The starting design was a 116-residue nanobody (VHH) for which no confident pose could be found on its target, a sequence from an NAD-dependent epimerase/dehydratase family protein of Microbacterium lacticum. All structures and changes in binding were computed, and none was measured at the bench.

Target sequence: MSNDDAPAVFVTGATGDVGSAVVRHLQAKGQRVVGAVRPGSSARLLDGVEAREFAFGPDVAAHRAALAGCDRLFLLRPPAIEDVQRQLFPVIDAALDTGIRQIV

Starting binder: QVQLQESGGGLVQPGGSLRLSCAASGDVSTIRAIGWYRQSPGKQRELVATITIGDITFHVYSVKGRFTISRENAKNAWYLQMNSLKPEDTGVYYCHAYSPSGTESWGQGTQVTVSS

Predicted structure:
Amino acid sequence: MSNDDAPAVFVTGATGDVGSAVVRHLQAKGQRVVGAVRPGSSARLLDGVEAREFAFGPDVAAHRAALAGCDRLFLLRPPAIEDVQRQLFPVIDAALDTGIRQIV
Amino acid sequence: QVQLQESGGGLVQPGGSLRLSCAASGDVSTIRAIGWYRQSPGKQRELVATITIGDITFHVYSVKGRFTISRENAKNAWYLQMNSLKPEDTGVYYCHAYSPSGTESWGQGTQVTVSS
């Protein structure tokens, strides 16, 4: 059975110091990882890591597309409280609809 | 419209425990997630933990392993179990209900004081 059918872990902030360390650890444990990159970014992820554009914000449909095929969400650097309704909860709402079973 | 009421706050020594409760009434079927937030003196209100209608949970790093958000099935009530409390946990704790289309509700808050 091909490993490309296995559910992936979606990692926000994958290009930062903490995020890249998280990605390395997940890969070392044999997890399939999807790393978030900012829209329009030229940032590189580690070899073997699928990149998807992602930004916190109100667009639930974009979040559903970004989270497709993932069963876990690694939330690094969630947005500040005054923007939670517009930036964070649309991501959580999308996770309910896309098969995410755990948010870390 | 959803109405939220927090309870369970109080004065506790460092290392102690409290259990906060949030009861919802009104249009409760619209709730897709409940969050606990806190506001320390002189600071902005910050997320502490959230739980979805599918029982997916998230806890911020500062409380992981110490706080647990949970839901009471069929009672429209949510809890924050707070263990190993520290003085920096002092603040007003608010329950927040997230609903689609940006509709949100906040409780009035319950004071937690951890005295050193």

Numbering runs sequentially along each chain and follows no antibody scheme. Each mutant was built from, and compared with, the best design up to that point, called the template.

The binder bearing R32S in CDR1 with Y98F and E104M in CDR3 was predicted to underperform the template. These mutations removed two charges and a hydroxyl, but neither design settled on the target, so there were no contacts to explain the difference.

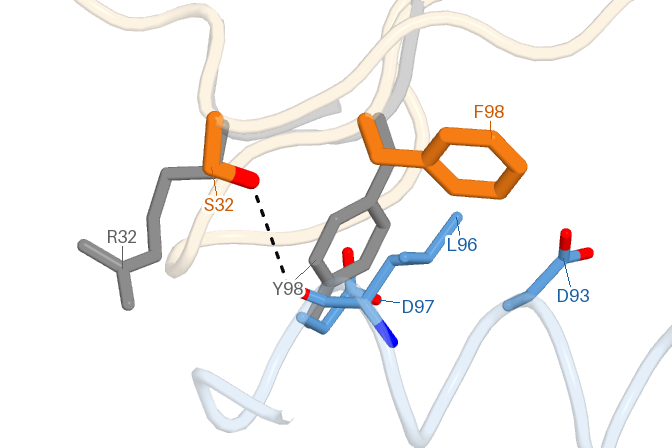
Y98F and R32S near target D93, L96 and D97, with the old binder laid onto the new pose, old side chains in gray, new ones in orange and target residues in blue. The close-ups each come from a single predicted structure, whose polar contacts are dashed; a bond that most other predictions lack is treated as absent in the text.

Of the template and the mutant carrying T57R in CDR2 with Y98I, the better predicted binder was the template. Adding a positive charge and exchanging a ring for a branched side chain still left the pose uncertain, and the cause of the decline was unclear.

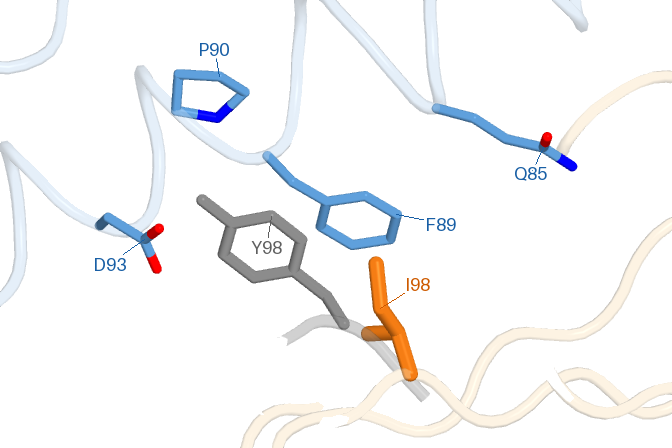
Y98I near target Q85, F89, P90 and D93.

For A33I in CDR1 together with Y98H, the prediction was enhanced binding. A defined pose emerged against a target helix. Binder I33 packed against target F89 and I92, while binder H98 lay against F89 and hydrogen-bonded to target D93. Isoleucine offers more nonpolar surface than alanine, and histidine combines a flat ring with a donor for a carboxylate, so either could have helped. This mutant became the template.

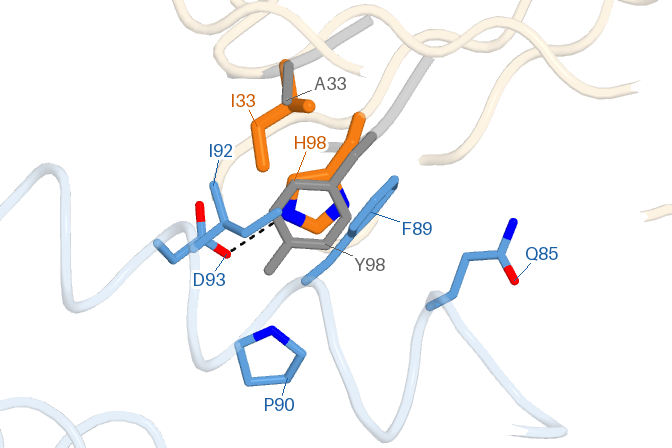
Y98H and A33I with target Q85, F89, P90, I92 and D93.

Introducing I56Y in CDR2 was expected to lower binding sharply. Binder I56 had rested on target R101, Q102 and I103, where a loop runs into a strand, and the mutant had no reliable pose. The larger ring may have lacked room among the side chains then surrounding it.

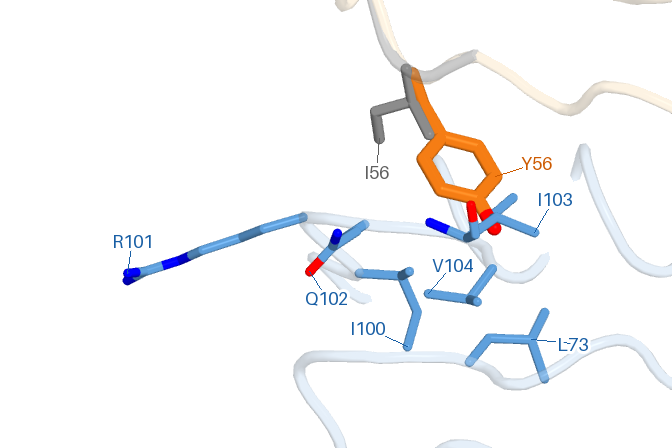
I56Y, laid onto the earlier pose, near target R101, Q102, I103 and V104.

Placing T50D in CDR2 greatly lowered the predicted affinity. Binder T50 had packed against target F89, and with aspartate the binder could no longer be placed with confidence. Burying a carboxylate against a phenyl ring, with no partner for its charge, was probably costly.

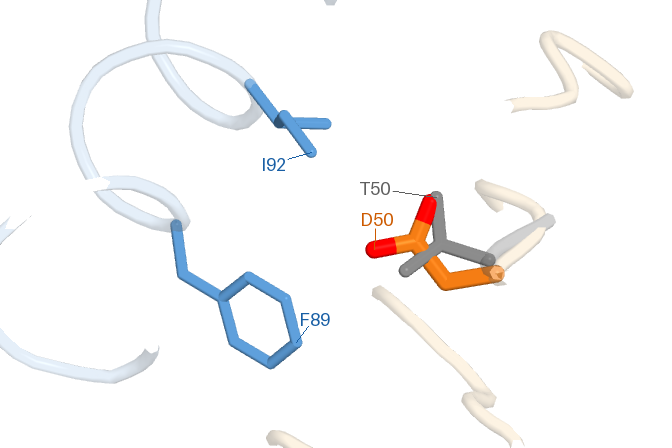
T50D, laid onto the earlier pose, near target F89 and I92.

The binder bearing F58D in CDR2 with H98Y fell short of the template in predicted binding. Binder F58 had covered a hydrophobic strand patch formed by target L75, I103 and V104, whereas aspartate made no lasting contact. Binder Y98 still touched target F89 and D93 but lacked the hydrogen bond, and binder I56 lost its hold on target R101 and Q102. Either mutation could have been responsible.

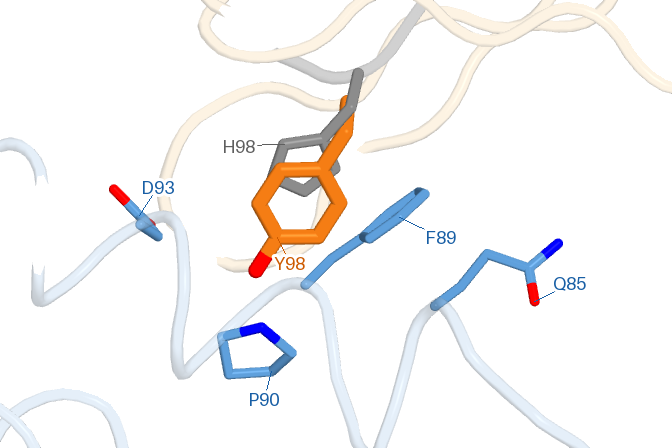
H98Y with target Q85, F89, P90 and D93.

Between the template and the H98D mutant, the template was by far the better predicted binder. Histidine had packed on target F89 and hydrogen-bonded to target D93, and its replacement left no dependable pose. Aspartate lacks the ring and would probably repel the target's carboxylate.

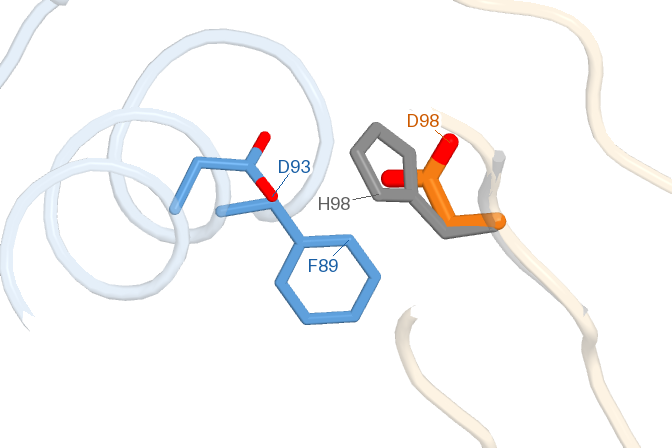
H98D, laid onto the earlier pose, near target F89 and D93.

For the combination of I56Y, F58I and E104L, the prediction was greatly enhanced binding. The pose shifted, and binder Y56 took over the patch of target L75, I103 and V104 formerly held by binder F58. The smaller I58 only grazed target R77 and L88, and binder L104 gave up the contact that glutamate had made with target Q85. Elsewhere, binder T52 gained packing on target I92, H98 on target D93, and T103 a hydrogen bond to target Q85, while binder H96 left target F89.

Since I56Y alone had been harmful, its effect depended on the accompanying mutations. Plausibly the patch had room for one aromatic ring, and shrinking residue 58 freed it for tyrosine, although a contribution from E104L could not be excluded. All three mutations were carried into the new template.

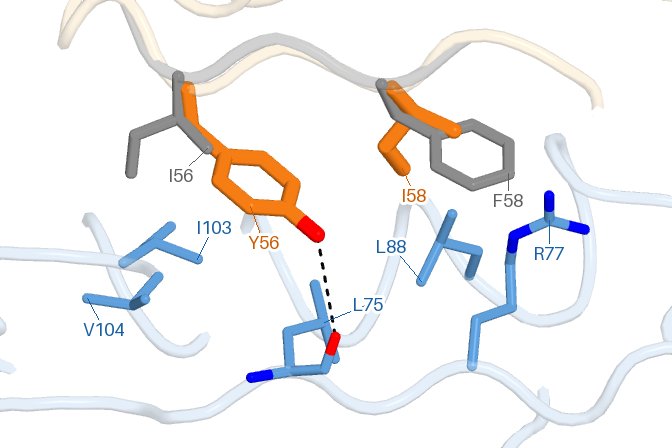
I56Y and F58I with target L75, R77, L88, I103 and V104, the old binder laid onto the new pose.

Introducing Y56H was predicted to weaken binding. Histidine withdrew from target L75 and V104 to lie on target R101, Q102 and I103, and the pose moved. Binder T52 slid from target I92 to L96, binder I58 reached target L75 and I92, and binder H98 lost its packing on target D93. The smaller, more polar ring seemed a poorer cover for the hydrophobic patch.

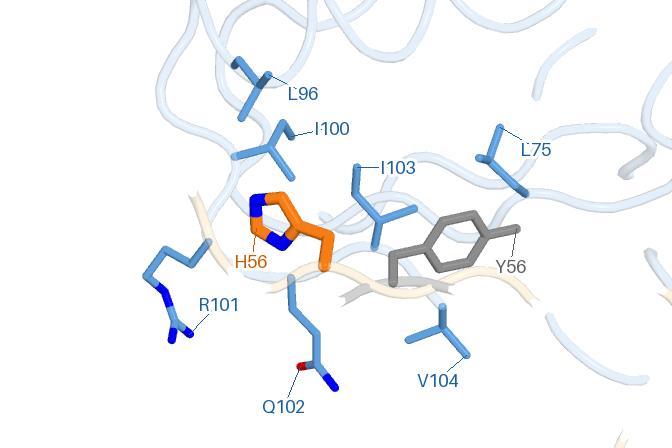
Y56H with target L75, R101, Q102, I103 and V104.

Together, R32L, Y56W and H96R (in CDR3) sharply reduced the predicted affinity. No convincing pose remained. In the template, binder R32 had formed salt bridges with target D93 and D97, hydrogen-bonded to the D93 backbone and packed on target L96, and leucine could supply none of the polar interactions. The mutant also put a bulkier ring on the strand patch and a charge where binder H96 had touched target Q85, so the loss could not be assigned to one mutation.

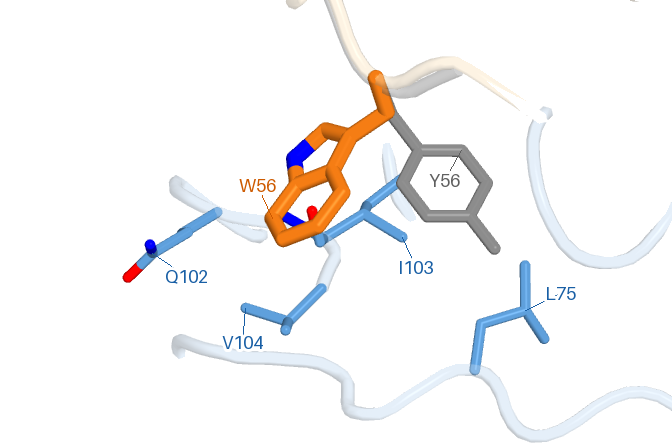
Y56W, laid onto the earlier pose, near target L75, Q102, I103 and V104.

The binder bearing I58L was predicted to perform much like the template, which was retained. Isoleucine had brushed target R77 and L88, and leucine brushed only L88. This lightly engaged position apparently tolerated either nonpolar isomer.

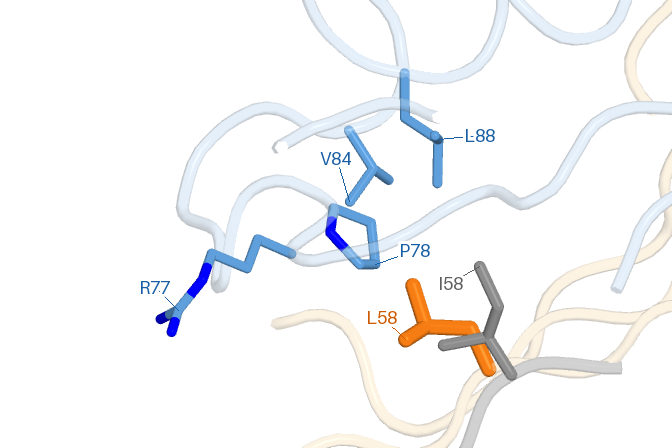
I58L near target R77, P78, V84 and L88.

Of the template and the CDR3 mutant P100L, the predictions strongly favored the template. Binder P100 had made only a glancing contact with target D93, too little to explain why the pose became uncertain. Proline restricts the backbone and may have held the loop in a shape that presented binder H98 to the target.

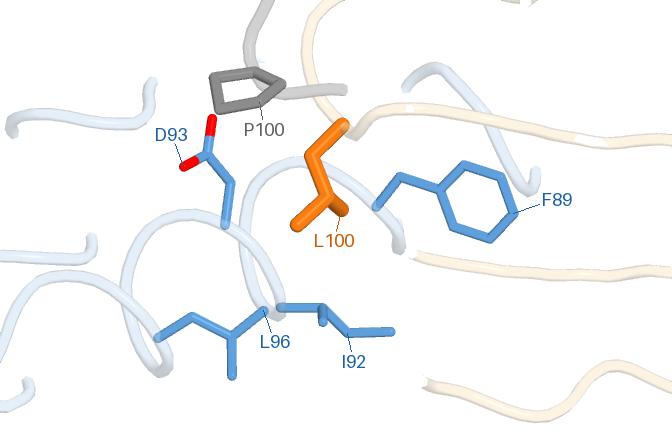
P100L near target F89, I92, D93 and L96.

For R32Y, the prediction was much reduced binding. The mutant lacked a well-defined pose, and tyrosine could not reproduce the arginine's salt bridges to target D93 and D97. As a single mutation, it suggested that a long, positively charged side chain mattered at this acidic stretch of the helix.

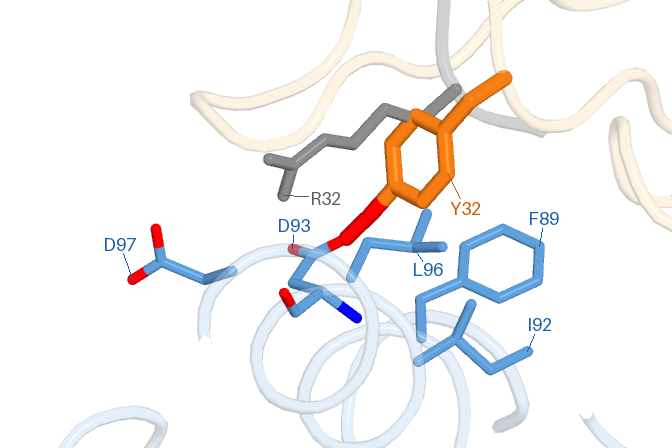
R32Y near target F89, I92, D93, L96 and D97.

Introducing H98Y with its CDR3 neighbor S99L was expected to lower binding substantially. Tyrosine kept the packing on target F89 and D93 but again lacked the hydrogen bond, and leucine lost the serine's faint contact with D93. Binder Y56 also parted from target V104, and binder T103 no longer hydrogen-bonded to target Q85, suggesting that the disturbance spread across the interface.

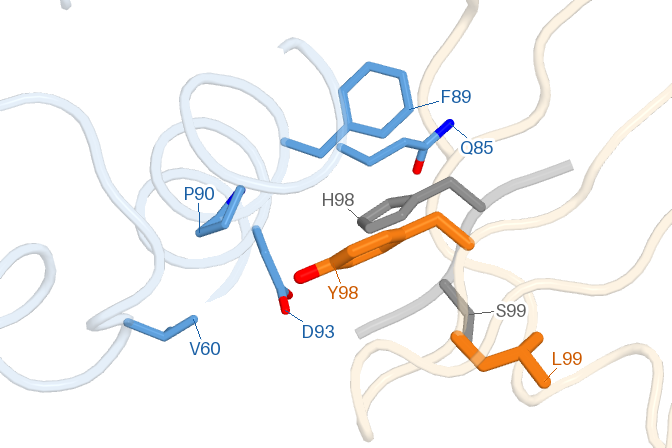
H98Y and S99L with target V60, Q85, F89, P90 and D93.

Combining Y56V, H98Y and P100R markedly lowered the predicted affinity. In a shifted pose, binder V56 touched target R101 and I103 but not L75 or V104, and binder Y98 made no hydrogen bond to target D93. Binder R100 packed on target V60 and formed salt bridges with target D93 and D97, but lay close to the like charge of target R64. Binder R32 exchanged its backbone hydrogen bond to D93 for packing, binder I58 replaced T52 on target I92, and binder L47 reached target F89. The new contacts apparently did not offset the accompanying losses.

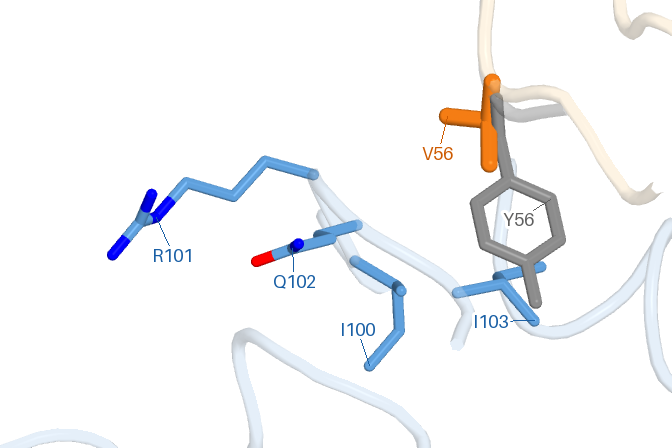
Y56V near target I100, R101, Q102 and I103, with the old binder laid onto the new pose.

The binder bearing I58T with T103S in CDR3 was predicted to underperform the template by a wide margin. Its placement on the target became unreliable. Binder I58 had lightly touched target R77 and L88, and binder T103 had hydrogen-bonded to target Q85. Because serine retains a hydroxyl and the contacts of I58 were slight, the interface did not readily explain so large an effect.

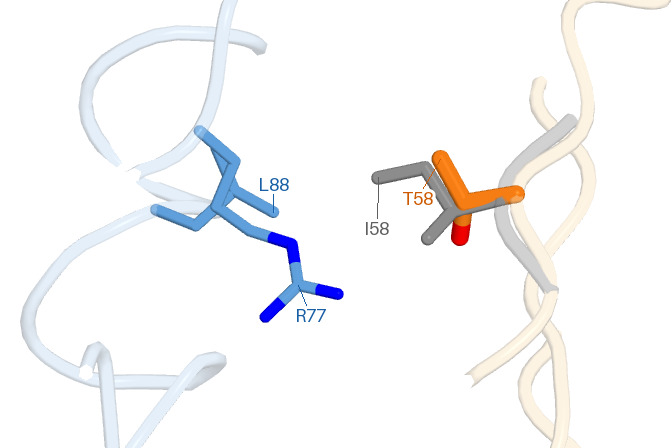
I58T, laid onto the earlier pose, near target R77 and L88.

Between the template and the CDR2 mutant G54I, the better predicted binder was the mutant. Glycine had made no consistent contact, whereas isoleucine packed against target L96, Q102 and I103. It probably filled vacant space between the helix and the strand, adding nonpolar contact while the rest of the interface held. The mutation was kept.

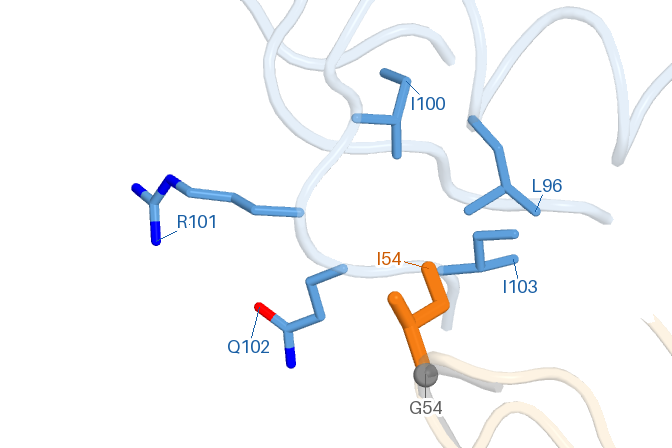
G54I with target L96, I100, R101, Q102 and I103.

This mutant was the best design overall, with a confidently modelled interface and far better predicted binding than the start. It carried A33I, G54I, I56Y, F58I, Y98H and E104L.

Final binder: QVQLQESGGGLVQPGGSLRLSCAASGDVSTIRIIGWYRQSPGKQRELVATITIIDYTIHVYSVKGRFTISRENAKNAWYLQMNSLKPEDTGVYYCHAHSPSGTLSWGQGTQVTVSS

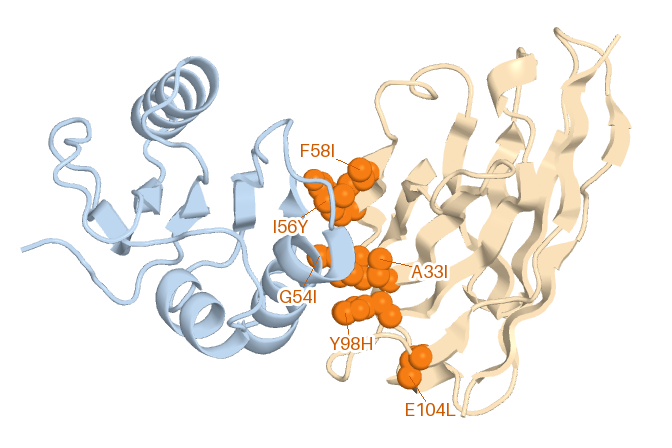
The final complex, with the target in pale blue, the binder in pale orange and side chains differing from the start as orange spheres.

The predictions favored a binder that covered the target's hydrophobic helix and strand surfaces while pairing with the acids beside them. On the helix, target F89, I92 and L96 were met by nonpolar or small uncharged side chains at binder I33, T50, T52 and I53. Target D93 and D97 were best served by arginine at binder position 32, with histidine at 98 both packing on F89 and hydrogen-bonding to D93. On the strands, target L75, I103 and V104 favored tyrosine at binder position 56, accompanied by isoleucine or leucine at 58, while isoleucine at 54 spanned helix and strand. Binder T103 and framework Y37 hydrogen-bonded to target Q85, and framework L47 packed on target V84, although their individual contributions were not isolated.

The predictions disfavored aspartate facing target F89 or D93, aromatic rings at both binder positions 56 and 58, and a smaller residue at 56 once 58 had been trimmed. They also argued against replacing binder R32, H98 or P100, the last despite its minimal contact with the target.